Review of a nanobody design against an archaeal thioredoxin

The target was thiol reductase thioredoxin from Candidatus Bathyarchaeota archaeon.

Target sequence: MSDVLTVVDFWHERCPWCLMLDPVINELAEEYAGKIKFVKLNVLQSLGNRKLALSYGIMGTPTLVFFCAGRIVGQAVGFMPKENLKKILNDMLQRHRDCIEKSTPLEI

Starting nanobody (VHH), numbered sequentially along the chain: QLQLVESGGGLVQAGGSLRLSCTASGSTGNMGWFRQGPGKEREFVAYINKNGDSTYYADSVKGRFTISRDNAKNTLYLQMNSLKSEDTAVYYCAAEDPSDIAGYVWGKGTRVTVSS

Backbone model:
């Protein structure tokens, strides 16, 4: 079982700001190993991926969506420098703690 | 449909300078320069926000390259000084398209060759 905060990076190959964000995400994935699970979702890879992004209200890339047990606890749109993103990650870790303390699991 | 056209590329000796331009066919949001060297993936070079008051550079070009924009002319610039052989690449302009929520536009690129 994983109660780890999950971050989904909605991106695609034609997105310049995604290219700019990638090295920042890679560094933070190492720094937060064991605390945050980073997942990439290519919105152009399939129609299913595009429809999924739209169902979450993703209107542009890059967009980071933060999940706790299948629930969205936050969202960050566009590029930002590493220090700004670290502040968001730490806030989302707090929201994840609050979610876990109050939540009944969606599945058992 | 927003279009971007780069110009100013060419052959230059190491240590030299070159100024790239990118003219947009209309208004743009945030803009940036990217480059692709021989046998390499496209990489970020420099970024400027719409208002021109916030810039960001790749570590490899800090202190040598300066990004700027003239919104009245819909033109983005890259001043490249102290050029090195590793700066040899096709340079691409990229811009947010304010009329399309997820829209980005790439230029076709301009070649820069730095000879030693």
């Amino acid at each position: 079982m994983s109660d780890v905060l999950t971050v989904v990076d909605f991106w695609h190959e034609r997105c310049p700001w995604c290219l700019m964000l990638d090295p920042v995400i890679n560094e933070l994935a190492e720094e937060y190993a064991g605390k945050i699970k980073f997942v990439k979702l290519n919105v152009l890879q399939s129609l299913g991926n595009r429809k999924l992004a739209l169902s979450y209200g993703i209107m542009g890339t890059p967009t980071l969506v933060f999940f706790c047990a299948g629930r969205i606890v936050g969202q960050a749109v566009g590029f930002m420098p590493k220090e700004n993103l670290k502040k968001i990650l730490n806030d989302m870790l707090q929201r994840h703690r609050d979610c876990i303390e109050k939540s009944t699991p969606l599945e058992i | 449909q927003l279009q971007l056209v780069e110009s100013g590329g060419g052959l230059v000796q190491a240590g030299g300078s070159l100024r790239l331009s990118c003219t947009a066919s209309g208004s743009t949001g945030n803009m940036g320069w990217f480059r692709q060297g021989p046998g390499k993936e496209r990489e970020f070079v420099a970024y400027i926000n719409k208002n021109g008051d916030s810039t960001y550079y790749a570590d490899s070009v800090k202190g040598r390259f300066t990004i700027s924009r003239d919104n009245a002319k819909n033109t983005l610039y890259l001043q490249m000084n102290s050029l090195k052989s590793e700066d040899t690449a096709v340079y691409y302009c990229a811009a947010e398209d304010p009329s399309d929520i997820a829209g980005y536009v790439w230029g076709k690129g301009t070649r820069v060759t730095v000879s030693s």

All structures and effects on binding described here were computed, and none was tested by experiment.

Round 1 combined N30D and Y47D. The binder's Asn30 had grazed target Trp17, while its Tyr47 lay against target Trp17 and Met20. The pair was disfavored by the calculation, and the starting design remained the baseline. No reliable pose emerged. Placing carboxylates beside these nonpolar side chains was probably costly, although the two edits could not be judged separately.

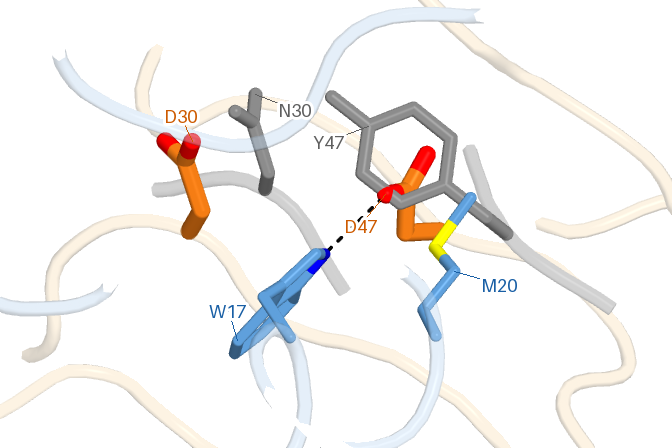
Y47D and N30D near target Trp17 and Met20, with old side chains in gray, new ones in orange and target residues in blue. The close-ups each come from a single predicted structure, whose polar contacts are dashed; some don't hold up in repeat predictions, and the text doesn't count them.

Round 2 paired N51G with I101L. Binder Asn51 had no consistent contact, and Ile101 only brushed target Met59. The variant came out level in the prediction and was not kept. Gly51 made no lasting contact either, and Leu101 skimmed target Met59 and Gly60, suggesting that neither position contributed much in this pose.

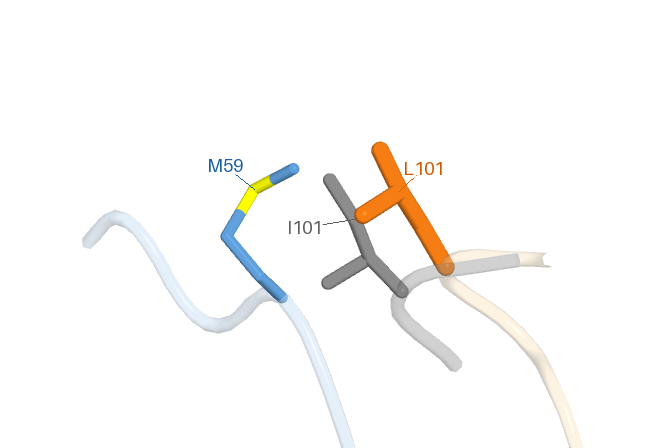
I101L beside target Met59.

Round 3 tried G32V, at a glycine in faint contact with target Trp17. The edit was expected to reduce affinity and was dropped. The variant had no well-defined pose, possibly because a branched side chain intruded on space needed by the target's indole ring.

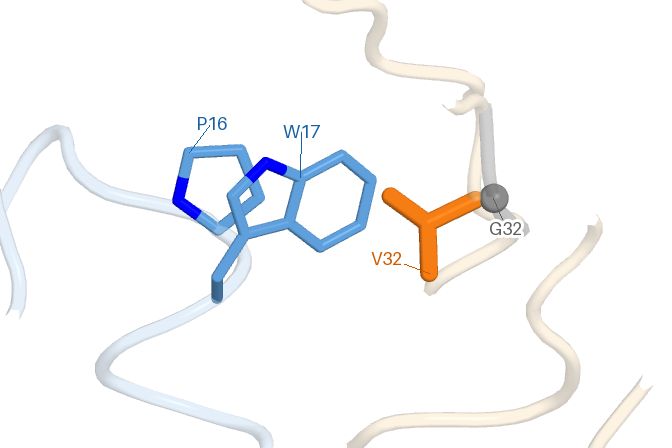
G32V near target Pro16 and Trp17, with the variant laid onto the earlier design's pose.

Round 4 made the edit N30M, replacing the asparagine that grazed target Trp17. It came out ahead in the prediction and became the baseline. Met30 packed against target Trp17 and Gly78, and the pose shifted. Binder Tyr47 reached target Phe79, binder Tyr56 reached target Pro81, and binder Glu96 formed a hydrogen bond to the backbone of target Thr61. In exchange, the binder's Phe34, Tyr47 and Ala94 lost contact with target Leu19, Met20 and Pro16, respectively. The longer, nonpolar methionine probably filled space that asparagine could not, helping to seat the nanobody against the target's loops.

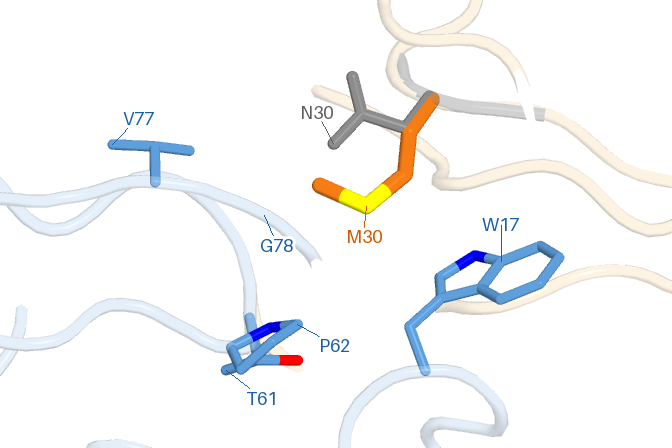
N30M among target Trp17, Thr61, Pro62, Val77 and Gly78, with the old binder laid onto the new pose.

Round 5 introduced S54F at a serine with no persistent target contact. The calculation favored it, and it was carried forward. Phe54 settled against target Met80 and Pro81. Binder Ala94 also met target Trp17, while binder Tyr56 left target Met20. The ring appeared to extend the interface over nonpolar surface that serine was too short and polar to cover.

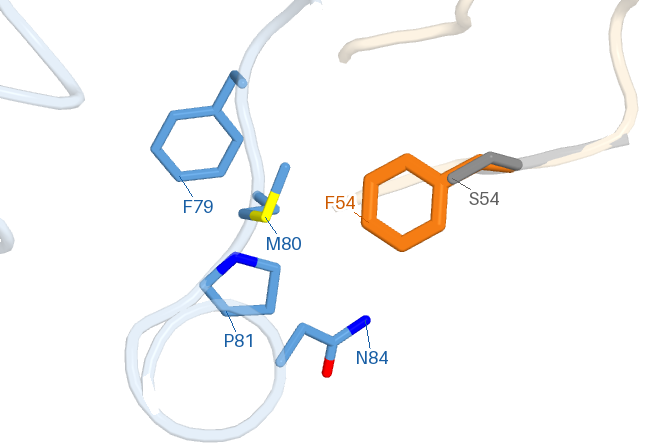
S54F near target Phe79, Met80, Pro81 and Asn84.

Round 6 tested Y104W. Binder Tyr104 had rested on target His12, Cys15, Pro16 and Trp17 and hydrogen-bonded to the backbone of target Thr61. The edit came out behind in the prediction, so tyrosine stayed. Trp104 kept the contacts from Cys15 to Trp17 but lost the others. Binder Tyr47 also lost a hydrogen bond to the backbone of target Phe79, and binder Ala94 parted from target Trp17. The larger ring may have fitted poorly enough to disturb other parts of the interface.

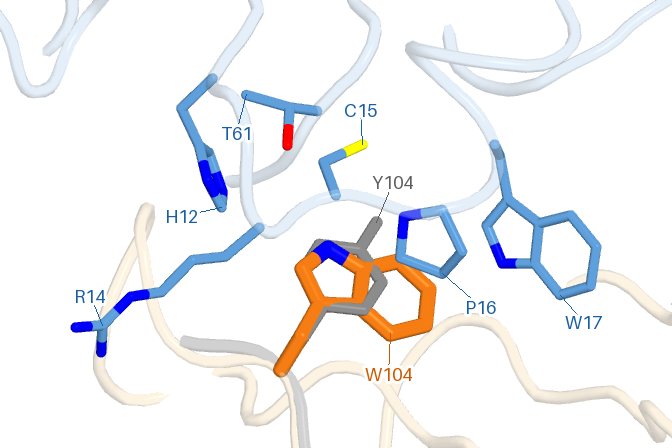
Y104W with target His12, Arg14, Cys15, Pro16, Trp17 and Thr61.

Round 7 brought P98W and A102G together. Binder Pro98 had only just reached target Met59, and binder Ala102 had leaned on target Leu44. The pair was expected to enhance affinity, and both edits entered the baseline. Trp98 packed against target Met59, and the Gly102 backbone hydrogen-bonded to target Arg14. Binder Met30 and Glu96 added contacts with target Val77 and Gly60, respectively, and the backbone of binder Ile101 bonded to target Arg50, though binder Ala94 left target Trp17. Either aromatic packing on methionine or a more flexible loop could have helped, and this round alone could not distinguish them.

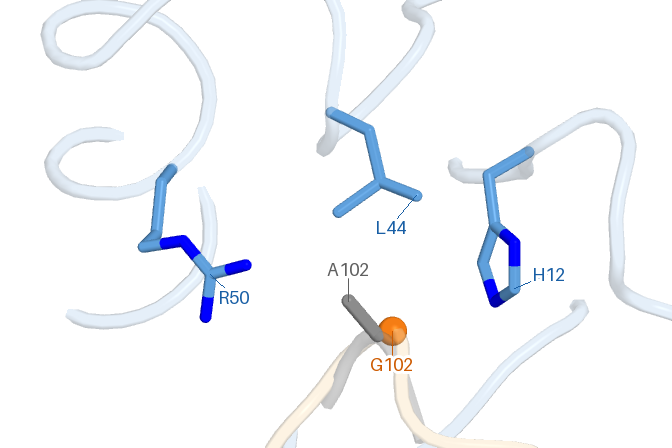
A102G near target His12, Leu44 and Arg50.

Round 8 examined Y104A. In this baseline, Tyr104 contacted target Cys15, Pro16 and Trp17, with hydrogen bonds to Trp17 and the Thr61 backbone. Alanine was disfavored by the calculation and set aside. It made only glancing contact with target His12, Arg14 and Pro16. Binder Ala94 regained target Trp17, but binder Phe44 lost it and binder Met30 lost target Val77. Removing the ring probably left target Pro16 and Trp17 poorly covered.

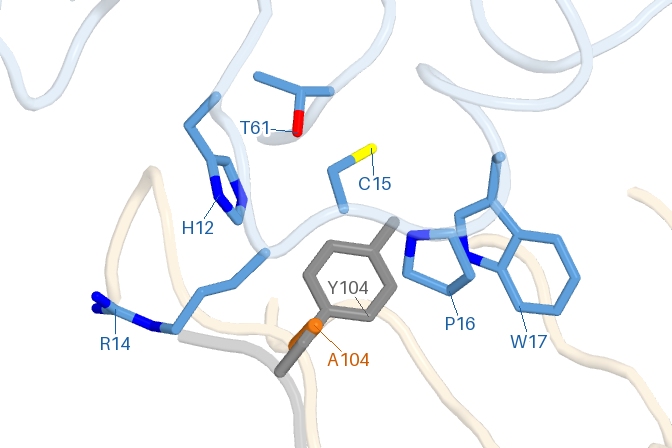
Y104A with target His12, Arg14, Cys15, Pro16, Trp17 and Thr61.

Round 9 applied W98M to the tryptophan lying on target Met59. The prediction put it behind the baseline, and Trp98 was retained. Met98 scarcely reached Met59. Contacts with target Val77 and Gly60 were lost elsewhere, while others formed with target Pro62 and His12. A broad indole face seemed to suit the target's methionine better than a thin, flexible chain did.

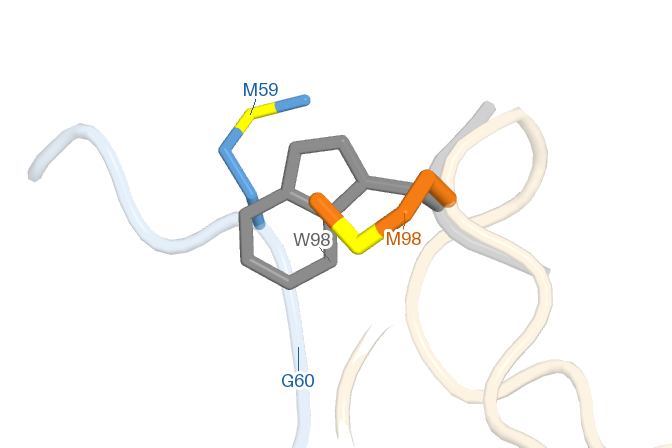
W98M beside target Met59 and Gly60.

Round 10 turned to M31Y, at a methionine in marginal contact with target Trp17. This was expected to reduce affinity and was not adopted. Tyr31 touched Trp17 just as lightly, and binder Trp98 gained a contact with target Val77. The contacts did not explain the result.

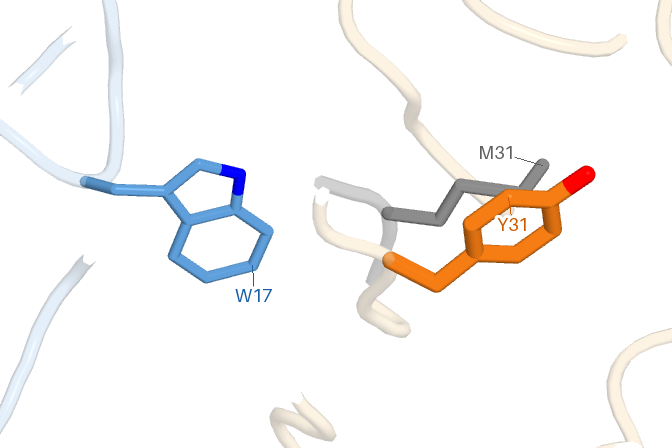
M31Y near target Trp17.

Round 11 tried G32A, where the glycine still lay at the edge of target Trp17. The calculation strongly disfavored it, leaving the baseline unchanged. No dependable pose was found. Since both alanine and valine had fared worse, the position probably had no room for a side chain or needed a backbone shape most accessible to glycine.

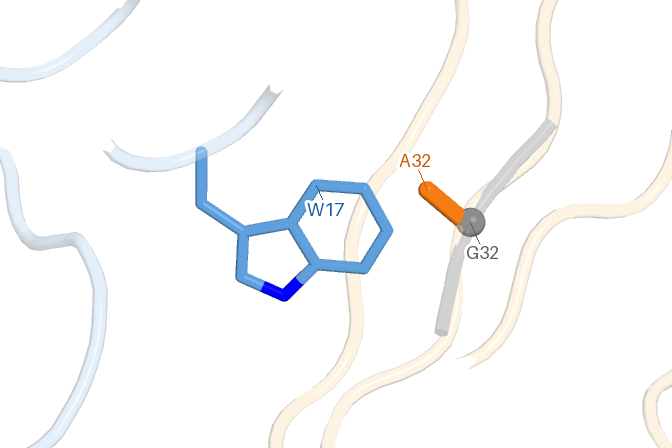
G32A near target Trp17.

Round 12 made the edit Y47F. Binder Tyr47 had packed against target Trp17 and Phe79 and hydrogen-bonded to the Phe79 backbone. The variant came out far behind in the prediction and was discarded. It could not be placed on the target with confidence. Phenylalanine lacks only the hydroxyl, which pointed to that hydrogen bond as an important anchor.

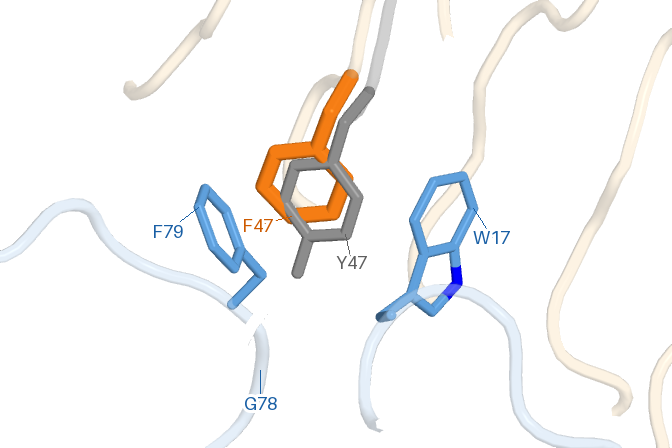
Y47F beside target Trp17, Gly78 and Phe79.

Round 13 tested Y47W, replacing the same tyrosine on target Trp17 and Phe79. It was expected to reduce affinity greatly, and Tyr47 stayed. Trp47 still touched both aromatic residues but made no bond to the Phe79 backbone. Binder Phe54 lost target Pro81, while the backbone of binder Gly102 gained a bond to target His12. Aromatic packing alone apparently could not replace tyrosine's combination of ring and hydroxyl.

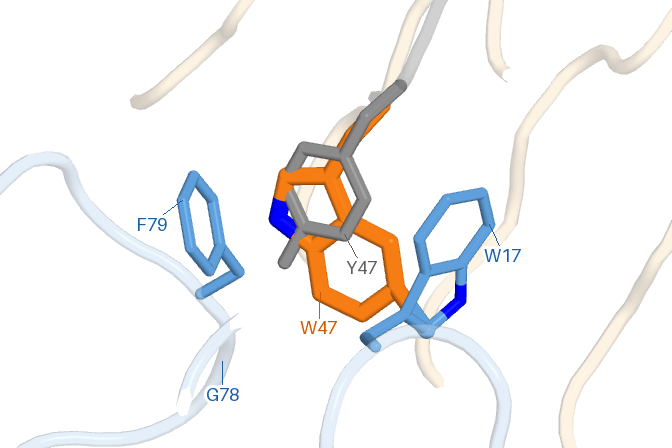
Y47W beside target Trp17, Gly78 and Phe79.

Round 14 restored alanine with G102A, at a glycine whose backbone bonded to target Arg14. The calculation neither favored nor disfavored the edit, and Gly102 remained in the baseline. Ala102 returned to target Leu44, and both the Arg14 bond and the bond from binder Ile101 to target Arg50 disappeared. These alternatives seemed about equal in value, which implied that P98W had supplied most of the gain in round 7.

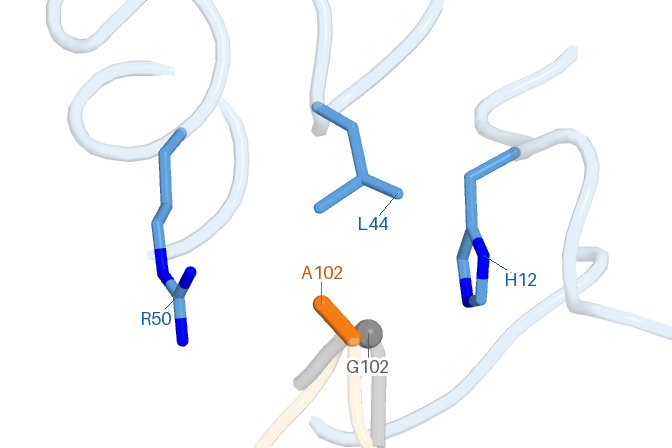
G102A near target His12, Leu44 and Arg50.

Round 15 introduced Y56R. Binder Tyr56 had lain across target Met20, Phe79 and Pro81. Arginine was heavily disfavored by the calculation and was not kept. The model gave no convincing pose, plausibly because a flexible, charged side chain was a poor match for this nonpolar patch.

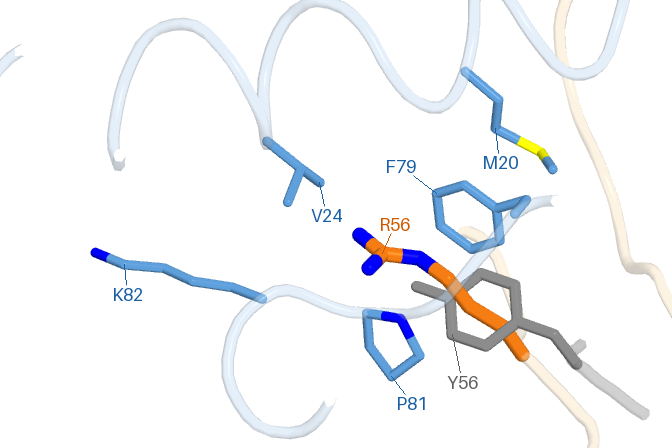
Y56R among target Met20, Val24, Phe79, Pro81 and Lys82.

Round 16 examined M30K, at the methionine then nestled against target Thr61, Val77 and Gly78. The edit was expected to reduce affinity sharply, so Met30 was retained. No trustworthy pose resulted. Lysine has a similar reach, but its charged tip would probably have had to shed water in a site with no acidic partner.

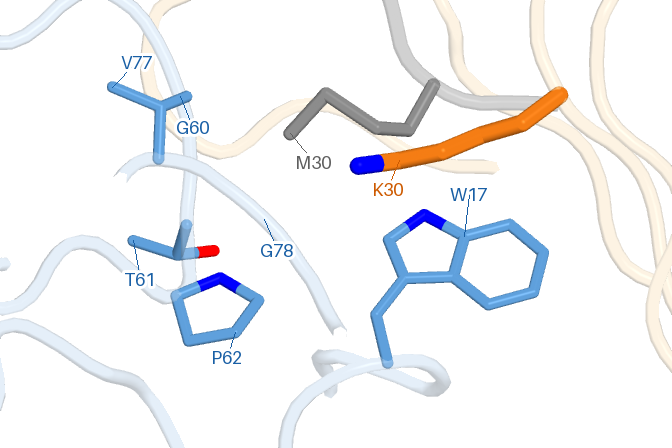
M30K among target Trp17, Gly60, Thr61, Pro62, Val77 and Gly78.

Round 17 tried Y47G at the tyrosine that contacted target Trp17 and Phe79 and bonded to the latter's backbone. It fell far behind in the prediction, and the baseline stood. Gly47 had no stable target contact. Binder Tyr56 traded target Pro81 for Trp17, and binder Met30 and Phe44 lost target Val77 and Trp17, respectively. A new backbone bond from binder Gly102 to target His12 evidently did not make up for losing both ring and hydroxyl.

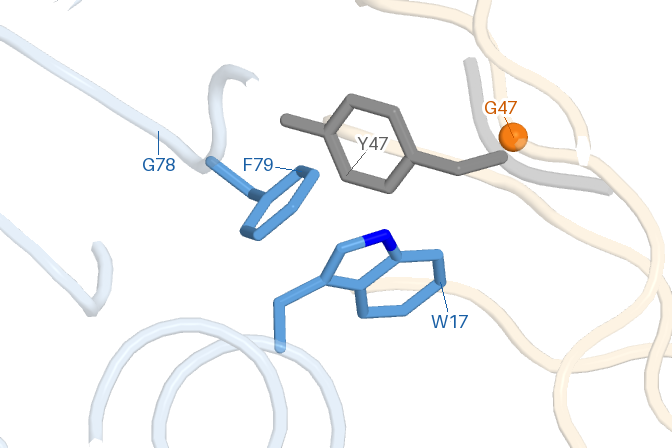
Y47G beside target Trp17, Gly78 and Phe79.

Round 18 applied Y56P to the tyrosine covering target Met20, Phe79 and Pro81. The calculation disfavored it by a wide margin, and it was dropped. The pose was too uncertain to interpret. As with arginine, the aromatic cover was removed, and proline may also have distorted the binder's backbone.

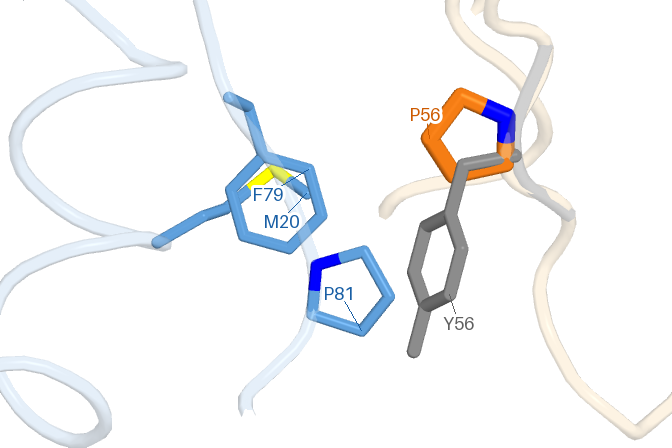
Y56P near target Met20, Phe79 and Pro81, with the variant laid onto the earlier design's pose.

Round 19 tested Y104F. Binder Tyr104 still sat on target Cys15, Pro16 and Trp17, hydrogen-bonded to Trp17 and the Thr61 backbone. The edit was favored by the calculation and became the baseline. Phe104 packed against target Pro16 and Trp17 without those bonds or the Cys15 contact, and binder Trp106 left target Pro16. These losses did not explain the gain, though the hydroxyl may have cost more to bury than its bonds repaid. Taken with tryptophan and alanine, the result suggested that ring size mattered most here.

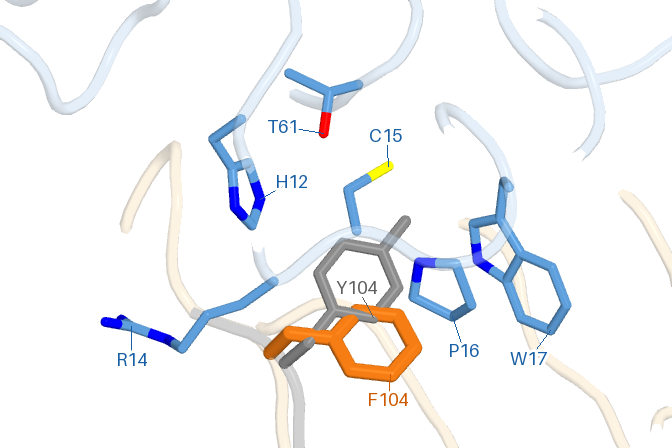
Y104F with target His12, Arg14, Cys15, Pro16, Trp17 and Thr61.

The best design overall carried N30M, S54F, P98W, A102G and Y104F. It came out far ahead of the starting nanobody in the prediction, with a confidently modeled interface.

Final sequence: QLQLVESGGGLVQAGGSLRLSCTASGSTGMMGWFRQGPGKEREFVAYINKNGDFTYYADSVKGRFTISRDNAKNTLYLQMNSLKSEDTAVYYCAAEDWSDIGGFVWGKGTRVTVSS

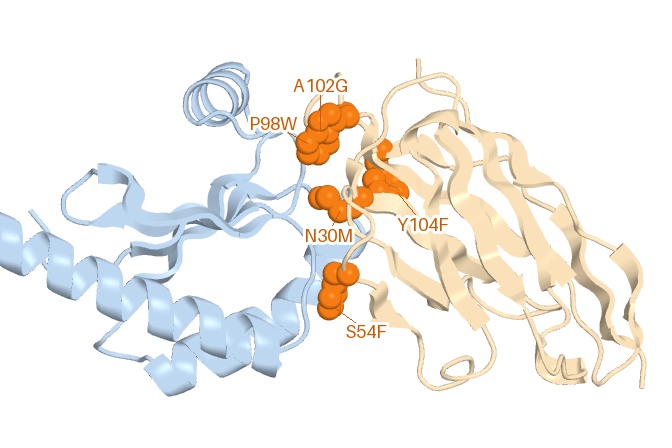
The whole final complex, with the target in pale blue, the binder in pale orange and side chains that differ from the start as orange spheres.

The predictions favored a binder that covered the target's nonpolar surface with mostly aromatic side chains. Binder Phe34 and Phe104 enclosed target Pro16 and Trp17, and binder Phe44 spanned target Trp17 and Met20. Position 30 did best with a long, uncharged methionine reaching target Trp17, Thr61, Val77 and Gly78. Rings were also preferred at binder positions 54 and 56, over target Phe79 to Pro81, and at 98, over target Met59. Position 47 called specifically for tyrosine, apparently for its bond to the backbone of target Phe79, whereas position 104 did best with the ring alone.

In the final model, binder Glu96 also hydrogen-bonded to target Thr61 and binder Asp100 formed a salt bridge with target Arg50, although neither position was varied. Binder Ile101 lay among target Val43, Arg50, Leu54, Ile58 and Met59, and position 102 accepted glycine or alanine. The calculations argued against lysine at binder position 30, tyrosine at 31, enlarging Gly32, replacing Tyr47, arginine or proline at 56, methionine at 98, and either a larger ring or no ring at 104.